User: The target is a DUF2442 domain-containing protein from Eubacteriales, possibly just one domain of it.

Target sequence: MYIIDGIAYASQKMQETFVTAVKPLDDMMMIVTFGSGEKRLYDASQLLDFPAFQPLKDETVFMNAKVEYGVVTWADGEIDIAPETMYENSYEYQ

Starting binder: SLLDFYKQKVAPYGASKGVSLKKTMKFLELAFEKARFDEDRIILSKEDFSELRKRSNELGISDEQIDNLMDAFINTFQEYKEKLINAYLNQ

This is the structural model for those sequences.
């Protein structure tokens, strides 16, 4: 972003990867539906390598996943993950 | 609504840049306070942007993340205008 004579201009275009639905499964797996309609299988256990995601060890927290403004969240929005990260680290599903 | 459209467009991008959903929502509040919308442009003085940056830094949002979120804020306005024009033309 840069400002010329009080007018703001963008320097980069925005990515459009977003999530429309999730279905948490056993073993910390998730079916994730993206804005394209594509469904993918995401292994959320890989998130446990990061301190911010440690609460997902609790199955009740993990299974209560939601989608808020195109982003997967847990714990009432206290934990979230980038849709692009989910897409890039997921497997084909149907 | 304009605000709802902004949330839907900016939140996934903010997350991809390492900004939590809650921080992105607070950033959008600050951006709407400081920026003005004029036909095809976003009006933001360097002084108002400096204040926006300071407030955002206090929330733990880095200068690089602010630059990325502002790019999304600016691009989202253009998309919203295009959406409204297309809806009008197709009625």
């Amino acid at each position: 972003m840069y400002i010329i004579d009080g007018i703001a201009y963008a320097s980069q275009k925005m990515q459009e990867t977003f999530v429309t639905a999730v279905k948490p499964l056993d073993d910390m797996m998730m079916i994730v539906t993206f804005g394209s309609g594509e469904k993918r299988l995401y292994d959320a256990s890989q998130l446990l390598d990061f301190p911010a995601f440690q609460p997902l060890k609790d199955e009740t927290v993990f299974m209560n996943a939601k989608v808020e403004y195109g982003v997967v969240t847990w714990a009432d929005g206290e934990i979230d993950i980038a849709p692009e990260t989910m897409y890039e680290n997921s497997y084909e599903y149907q | 609504s304009l605000l709802d459209f902004y949330k839907q467009k900016v939140a996934p991008y903010g997350a991809s840049k390492g900004v939590s959903l809650k921080k992105t929502m607070k950033f959008l509040e600050l951006a709407f306070e400081k920026a003005r919308f004029d036909e095809d442009r976003i009006i933001l003085s360097k002084e108002d942007f400096s204040e926006l940056r300071k407030r955002s830094n206090e929330l733990g949002i880095s200068d690089e993340q602010i630059d990325n979120l502002m790019d999304a804020f600016i691009n989202t306005f253009q998309e919203y205008k295009e959406k409204l024009i297309n809806a009008y033309l197709n009625q």

Reply: All structures and binding effects here are computational predictions, not experimental measurements.

User: I'm worried that swapping the binder's A to K at position 11 and P to M at 12 might wreck predicted binding. Should I be?

Reply: Yes, binding is predicted to worsen sharply. Binder P12 originally nestles against target F18, G70 and V71, while A11 grazes Y69 and V71. The mutant has no reliable placement. Longer side chains may not fit here, and the starting design remains the reference.

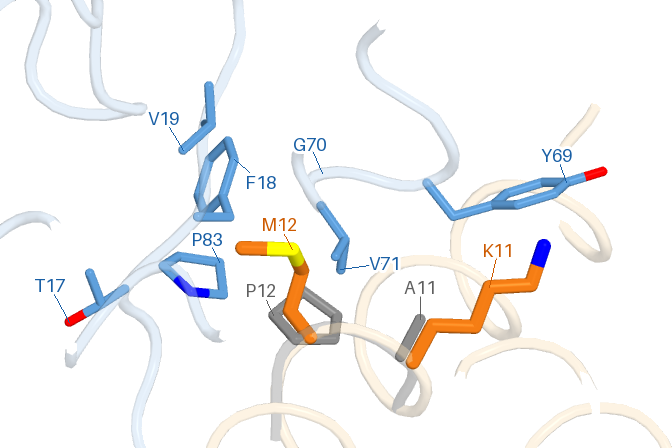
P to M at 12 and A to K at 11, overlaid on the earlier pose near target F18, Y69 and V71, with old side chains gray, new ones orange and target residues blue. Each close-up shows one of several predicted models, with close polar atoms joined by dashes; only those that persist from model to model count as bonds in the text.

User: Is the mutant with D to I at 4, D to T at 71, A to K at 72 and E to R at 79 predicted to be a stronger binder?

Reply: No, it's predicted to be far weaker, with no dependable pose. In the reference, binder D71 hydrogen-bonds to the target backbone at M1, S11 and Q12, and A72 touches target M14. Threonine may be unable to reproduce those bonds, though any of the swaps could contribute.

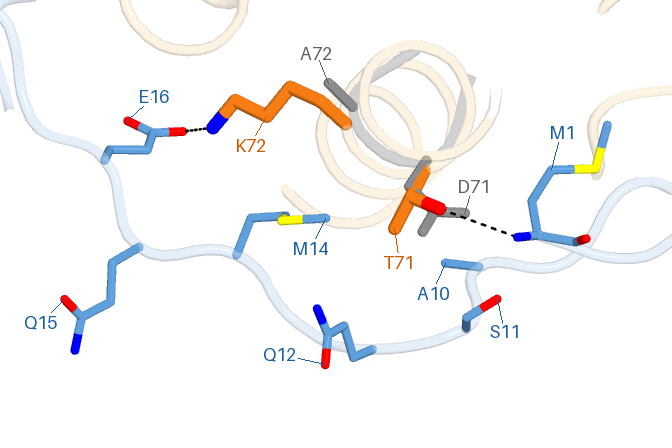
D to T at 71 and A to K at 72, near target M1, S11, Q12 and M14.

User: Is the binder predicted to bind better or worse after A to R at 15 and K to L at 83?

Reply: Much worse, according to the prediction. Binder A15 rests against target A82. Arginine adds a salt bridge and a hydrogen bond to target D80 and reaches P83, while binder L21 stops leaning on D80. Position 83 of the binder has no lasting target contact either way, so the contacts don't explain a drop this large.

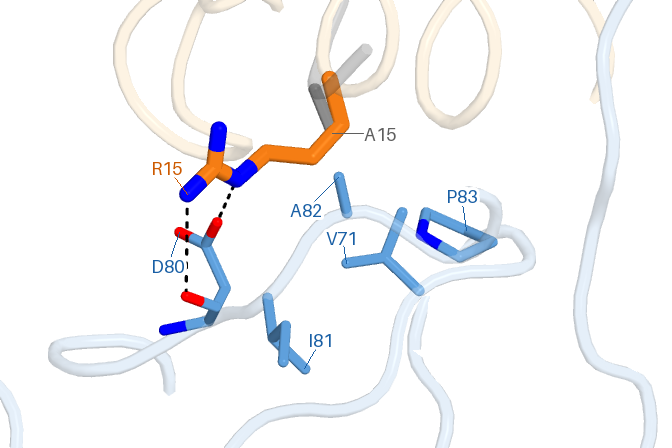
A to R at 15, near target D80, A82 and P83.

User: Should I worry about R to Y at 41 with N to F at 68?

Reply: Yes, predicted binding falls steeply, and the complex can't be modelled with confidence. Binder R41 lies against target I7, and N68 hydrogen-bonds to target Q12. A phenylalanine side chain can't make that bond, but its effect can't be separated from the tyrosine's.

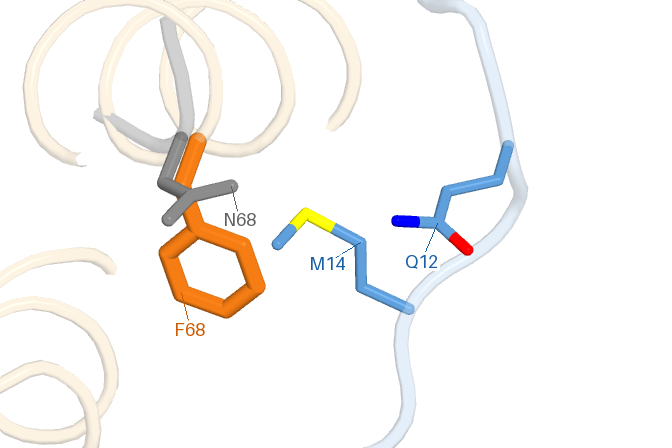
N to F at 68, near target Q12 and M14.

User: Is D to V at 67 with N to F at 68 expected to give a stronger binder?

Reply: No, a much weaker one in the prediction. Binder D67 hydrogen-bonds to the backbone of target M1, which valine only skims. F68 touches target Q12 but loses the hydrogen bond. This suggests that nonpolar contact is a poor substitute for these polar links.

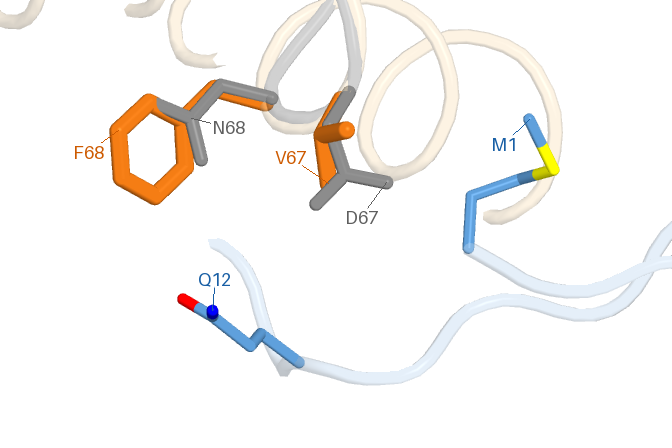
D to V at 67 and N to F at 68, beside target M1 and Q12.

User: Does predicted binding rise or fall with K to F at 7 and I to R at 43?

Reply: It falls a long way, as modelled. Binder F7 meets target Y69 as lysine does, and R43 makes fuller contact with target I7 than isoleucine does. However, binder P12 loses target G70 and binder L21 loses target E68, hinting that the fit shifts unfavorably.

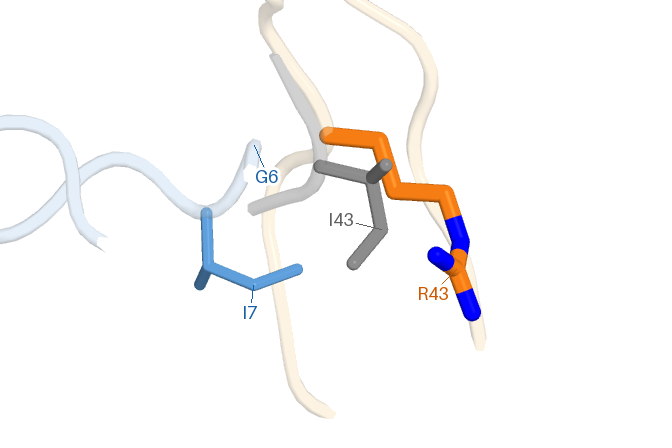
I to R at 43, beside target G6 and I7.

User: Could A to I at 11, R to L at 41, K to W at 46 and A to I at 72 wreck predicted binding?

Reply: Yes, it's expected to suffer badly, and no credible pose emerges. The original residues lie by target Y69 and V71, I7, I3 and M14, respectively. Those neighbors are hydrophobic, but replacing the alanines with branched side chains or adding tryptophan may crowd them.

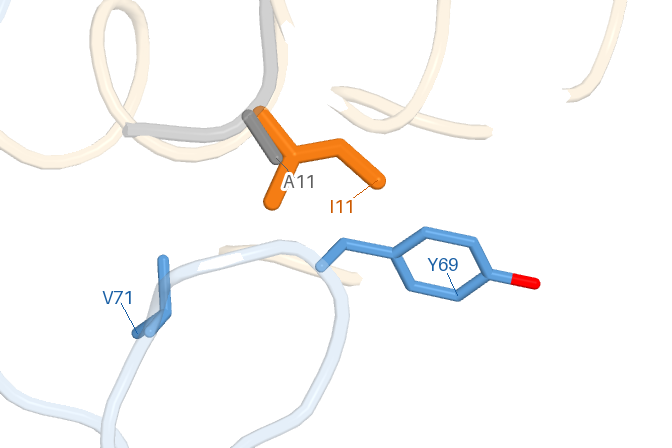
A to I at 11, near target Y69 and V71.

User: Is the mutant with V to L at 19 and F to Y at 49 modelled as a stronger binder?

Reply: No, it's predicted to be weaker. Binder position 19 still only brushes target D80, and Y49 keeps phenylalanine's contacts with target M1 and I3. The losses are indirect: binder L21 no longer rests on target D80, nor binder K22 on target E78.

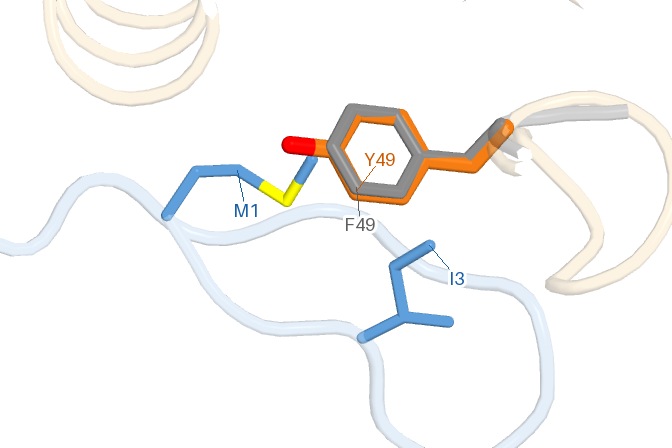
F to Y at 49, beside target M1 and I3.

User: Would predicted binding be better or worse after K to R at 7, I to K at 42, L to V at 44 and D to N at 67?

Reply: Worse, by the prediction. Binder K42 loses isoleucine's backbone pairing and side-chain contact with target A8. V44 keeps the backbone bond to target G6 but trades I3 for A8, N67 loses the bond to target M1, and R7 stays on target Y69. New hydrogen bonds from binder D4 and Y13 to target Y69 and Q12 apparently don't make up for the looser strand pairing and other losses.

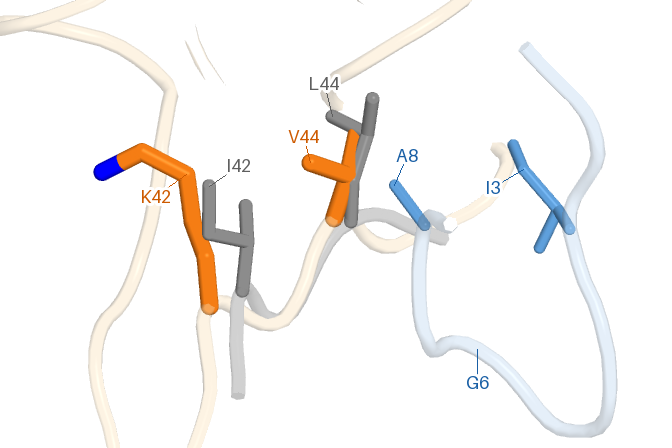
L to V at 44 and I to K at 42, near target I3, G6 and A8.

User: I'm uneasy about D to I at 4, P to I at 12, S to K at 16 and M to V at 70. Should I be?

Reply: Yes, computed binding drops heavily, leaving the pose uncertain. Binder D4 and S16 have only glancing contacts, but P12 sits against target F18, G70 and V71, and M70 against target M1. This mutant and the first both replace P12 and lose their pose, suggesting that its compact ring matters, although neither isolates it.

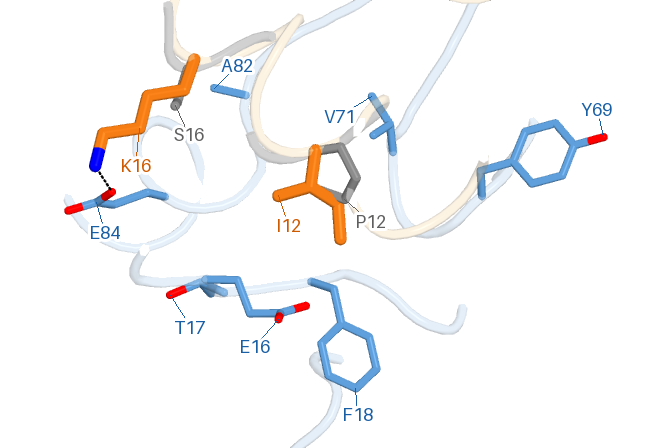
P to I at 12 and S to K at 16, near target F18, V71, A82 and E84.

User: Are S to R at 20, R to K at 41, I to V at 42 and F to D at 49 predicted to give a stronger binder?

Reply: Yes, stronger in the prediction, and this becomes the reference. Binder S20 hardly reaches target D80, whereas arginine forms a salt bridge with it and hydrogen-bonds to its backbone. K41 retains target I7, and V42 preserves the pairing with target A8. D49 keeps target I3 but gives up M1, and binder L21 and I74 lose target E68 and M1, respectively. The charge pairing plausibly helps, but the swaps share the credit.

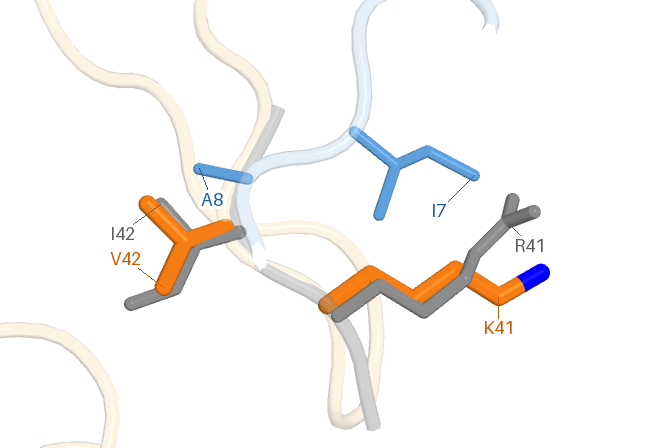
I to V at 42 and R to K at 41, beside target I7 and A8.

User: Is that reference expected to bind more tightly or more loosely after A to R at 15 and Y to N at 80?

Reply: More tightly, the prediction says, so both swaps join the reference. Where binder A15 touches only target A82, arginine lies along D80, I81 and A82, with a salt bridge and a hydrogen bond to D80. Binder R20 gives up its own salt bridge, K22 loses some contact with target E78, and D4 gains a hydrogen bond to target Y69. Binder position 80 makes no stable target contact before or after. Since R15 also appears in a much poorer mutant, its value may depend on the accompanying swaps.

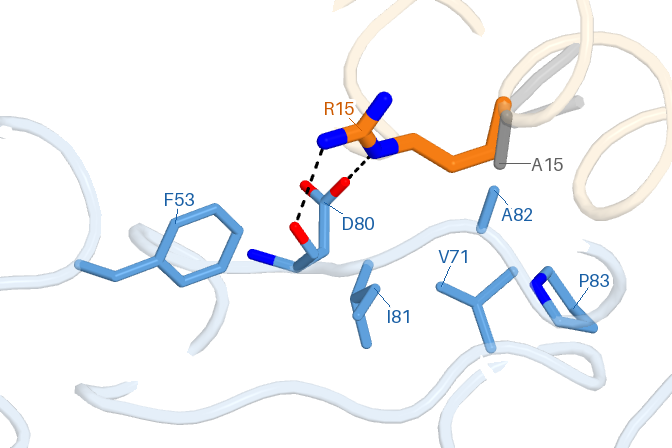
A to R at 15, near target D80, I81 and A82.

User: Should I worry about K to Y at 34 and K to L at 83?

Reply: Yes, binding is predicted to weaken. Neither binder position holds a target contact in either form, so the interface offers no explanation. Like the earlier mutant carrying L83, this one falls behind, perhaps through an effect on the binder itself.

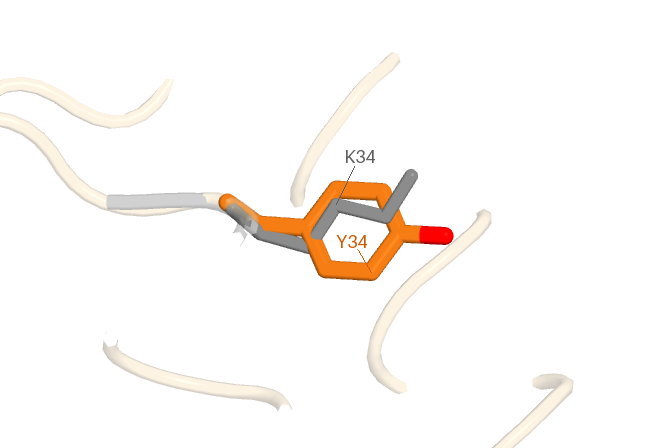
K to Y at 34, with no target residue close enough to draw.

User: Is the mutant with L to M at 21 and D to M at 49 a stronger binder in the prediction?

Reply: No, it's expected to be far weaker. Binder M21 keeps the reference's contact with target E68 and backbone bond to D80, and adds T73. M49 adds target M1 to I3, while binder K46 and D71 gain target I3 and M1, respectively. These extra contacts don't account for the decline.

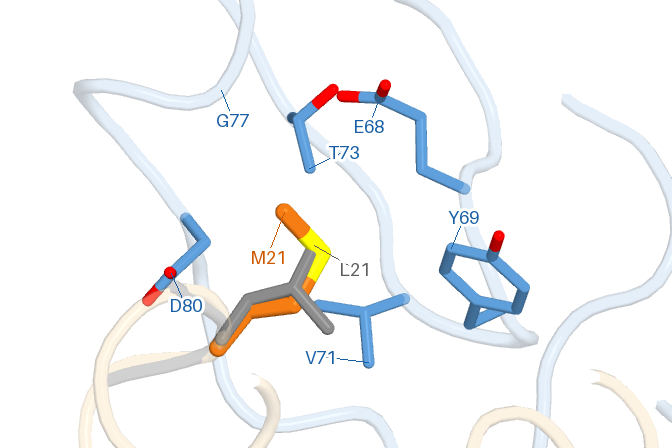
L to M at 21, near target E68, T73 and D80.

User: Is the binder predicted to bind better or worse after T to I at 24 and R to K at 53?

Reply: Worse, according to the prediction. Binder position 24 stays off the interface, and K53 loses arginine's faint touch on target M1. Yet binder R20 regains its salt bridge to target D80, R15 reaches target V71, and D67 bonds to target M1. The contacts leave the cause unclear.

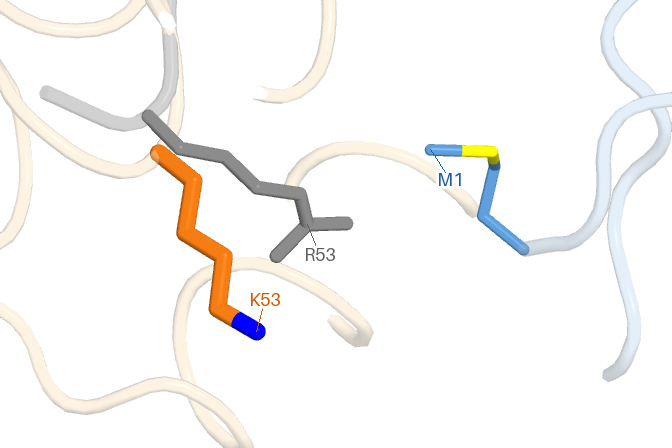
R to K at 53, near target M1.

User: Might S to G at 16, R to Q at 20, R to K at 53 and T to S at 76 wreck computed binding?

Reply: Yes, a large loss is predicted, although contacts change little. Binder positions 16 and 53 lose slight contacts with target E84 and M1, positions 20 and 76 still skim target D80 and M14, and R15 gains target V71. Glycine may loosen the helix, and glutamine removes a positive charge near the acidic D80.

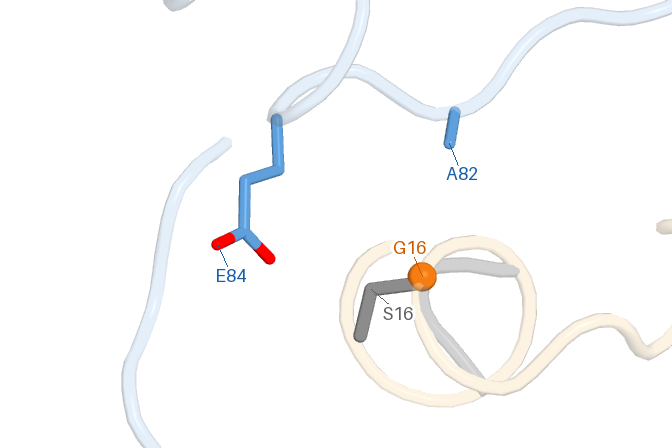
S to G at 16, near target A82 and E84.

User: Do L to E at 21, S to N at 45, R to T at 53 and I to S at 74 strengthen predicted binding?

Reply: No, modelled binding is much weaker, with no trustworthy pose. Binder L21 sits by target E68 and D80, which could repel a glutamate. Binder I74 covers target A8, Y9 and A10, a patch serine is probably too small to fill. The original residues at 45 and 53 are peripheral.

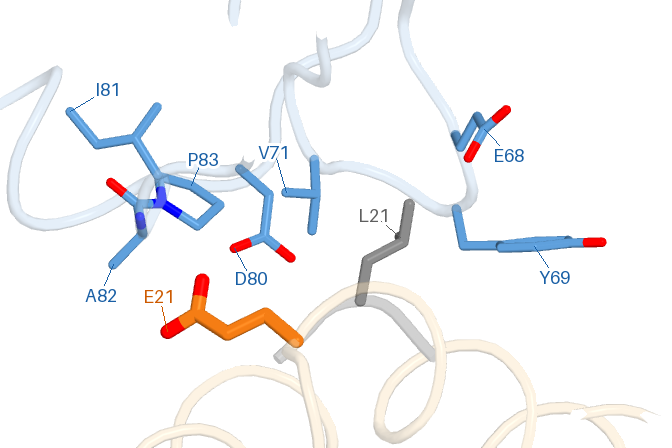
L to E at 21, near target E68 and D80.

User: Is modelled binding better or worse with F to L at 32, K to Y at 34, I to T at 43 and N to D at 80?

Reply: Considerably worse, in the prediction. Binder position 43 grazes target G6 and I7 either way, and the others make no persistent target contact. Binder V42 loses its side-chain contact with target A8, so the strand may be disturbed, but that alone hardly explains the size of the drop.

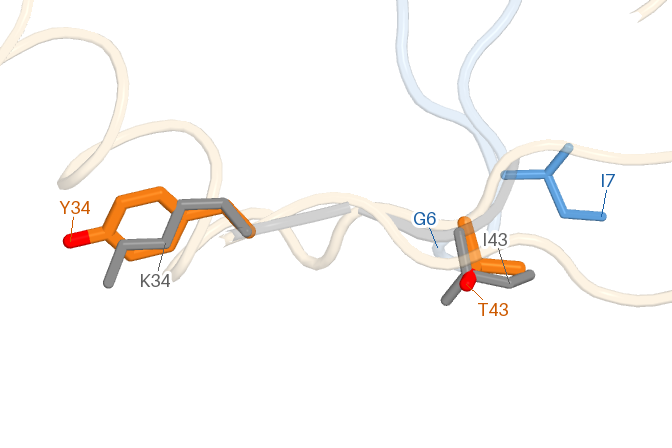
I to T at 43 and K to Y at 34, with target G6 and I7.

User: I'm worried about R to S at 20, K to N at 22, D to M at 71 and I to W at 74. Should I be?

Reply: Yes, predicted binding deteriorates greatly, with no convincing placement. Binder R20 is only loosely near target D80, but K22 forms a salt bridge with target E78 and bonds to the backbone of D76. Asparagine lacks that charge, methionine can't replace binder D71's hydrogen bonds, and tryptophan may be too bulky against target A8 through A10.

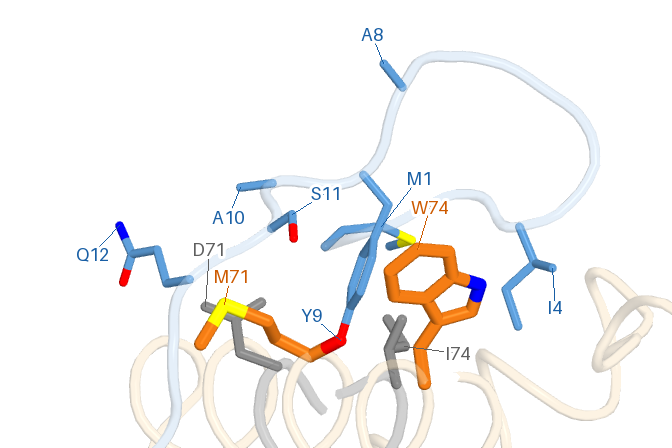
D to M at 71 and I to W at 74, near target M1 and A8 through Q12.

User: Which design comes out best, and what does this target want?

Reply: The best carries A to R at 15, S to R at 20, R to K at 41, I to V at 42, F to D at 49 and Y to N at 80. It's predicted to bind far better than the start, with a confidently modelled interface.

Final binder: SLLDFYKQKVAPYGRSKGVRLKKTMKFLELAFEKARFDEDKVILSKEDDSELRKRSNELGISDEQIDNLMDAFINTFQENKEKLINAYLNQ

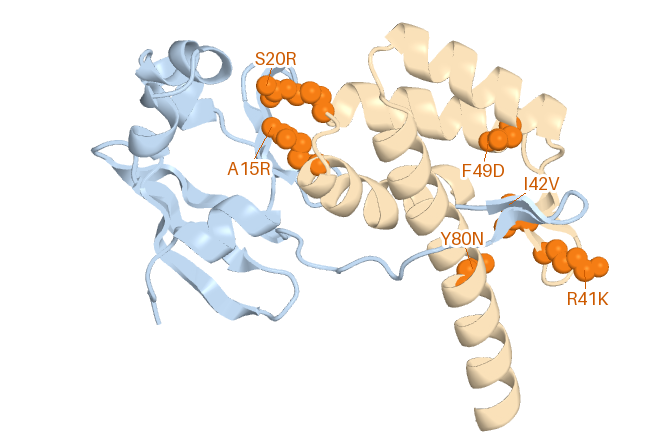
The final complex, with the target pale blue, the binder pale orange and side chains that differ from the start as orange spheres.

Because every mutant combines swaps, individual preferences are inferences. The predictions favor positive side chains facing the target's acidic patch, with binder R15 at D80, R20 nearby and K22 at E78. They also favor a binder strand paired with target A8 and G6 through positions 42 and 44, with valine or isoleucine at 42.

Binder D71 and N75 supply polar groups for the target backbone at M1, S11 and Q12. Compact P12 suits target F18, G70 and V71, while medium-sized hydrophobic residues suit the other patches: binder M25 at target Y69, L44 at I3, M70 at M1, and I74 along A8 through A10.

The predictions argue against enlarging binder positions 11, 12 and 72, replacing the polar residues at 67, 68 and 71 with nonpolar ones, putting an acid at 21, or greatly changing the size of 74. Extra hydrophobic contact alone doesn't assure better predicted binding, and even swaps away from the interface can accompany a loss.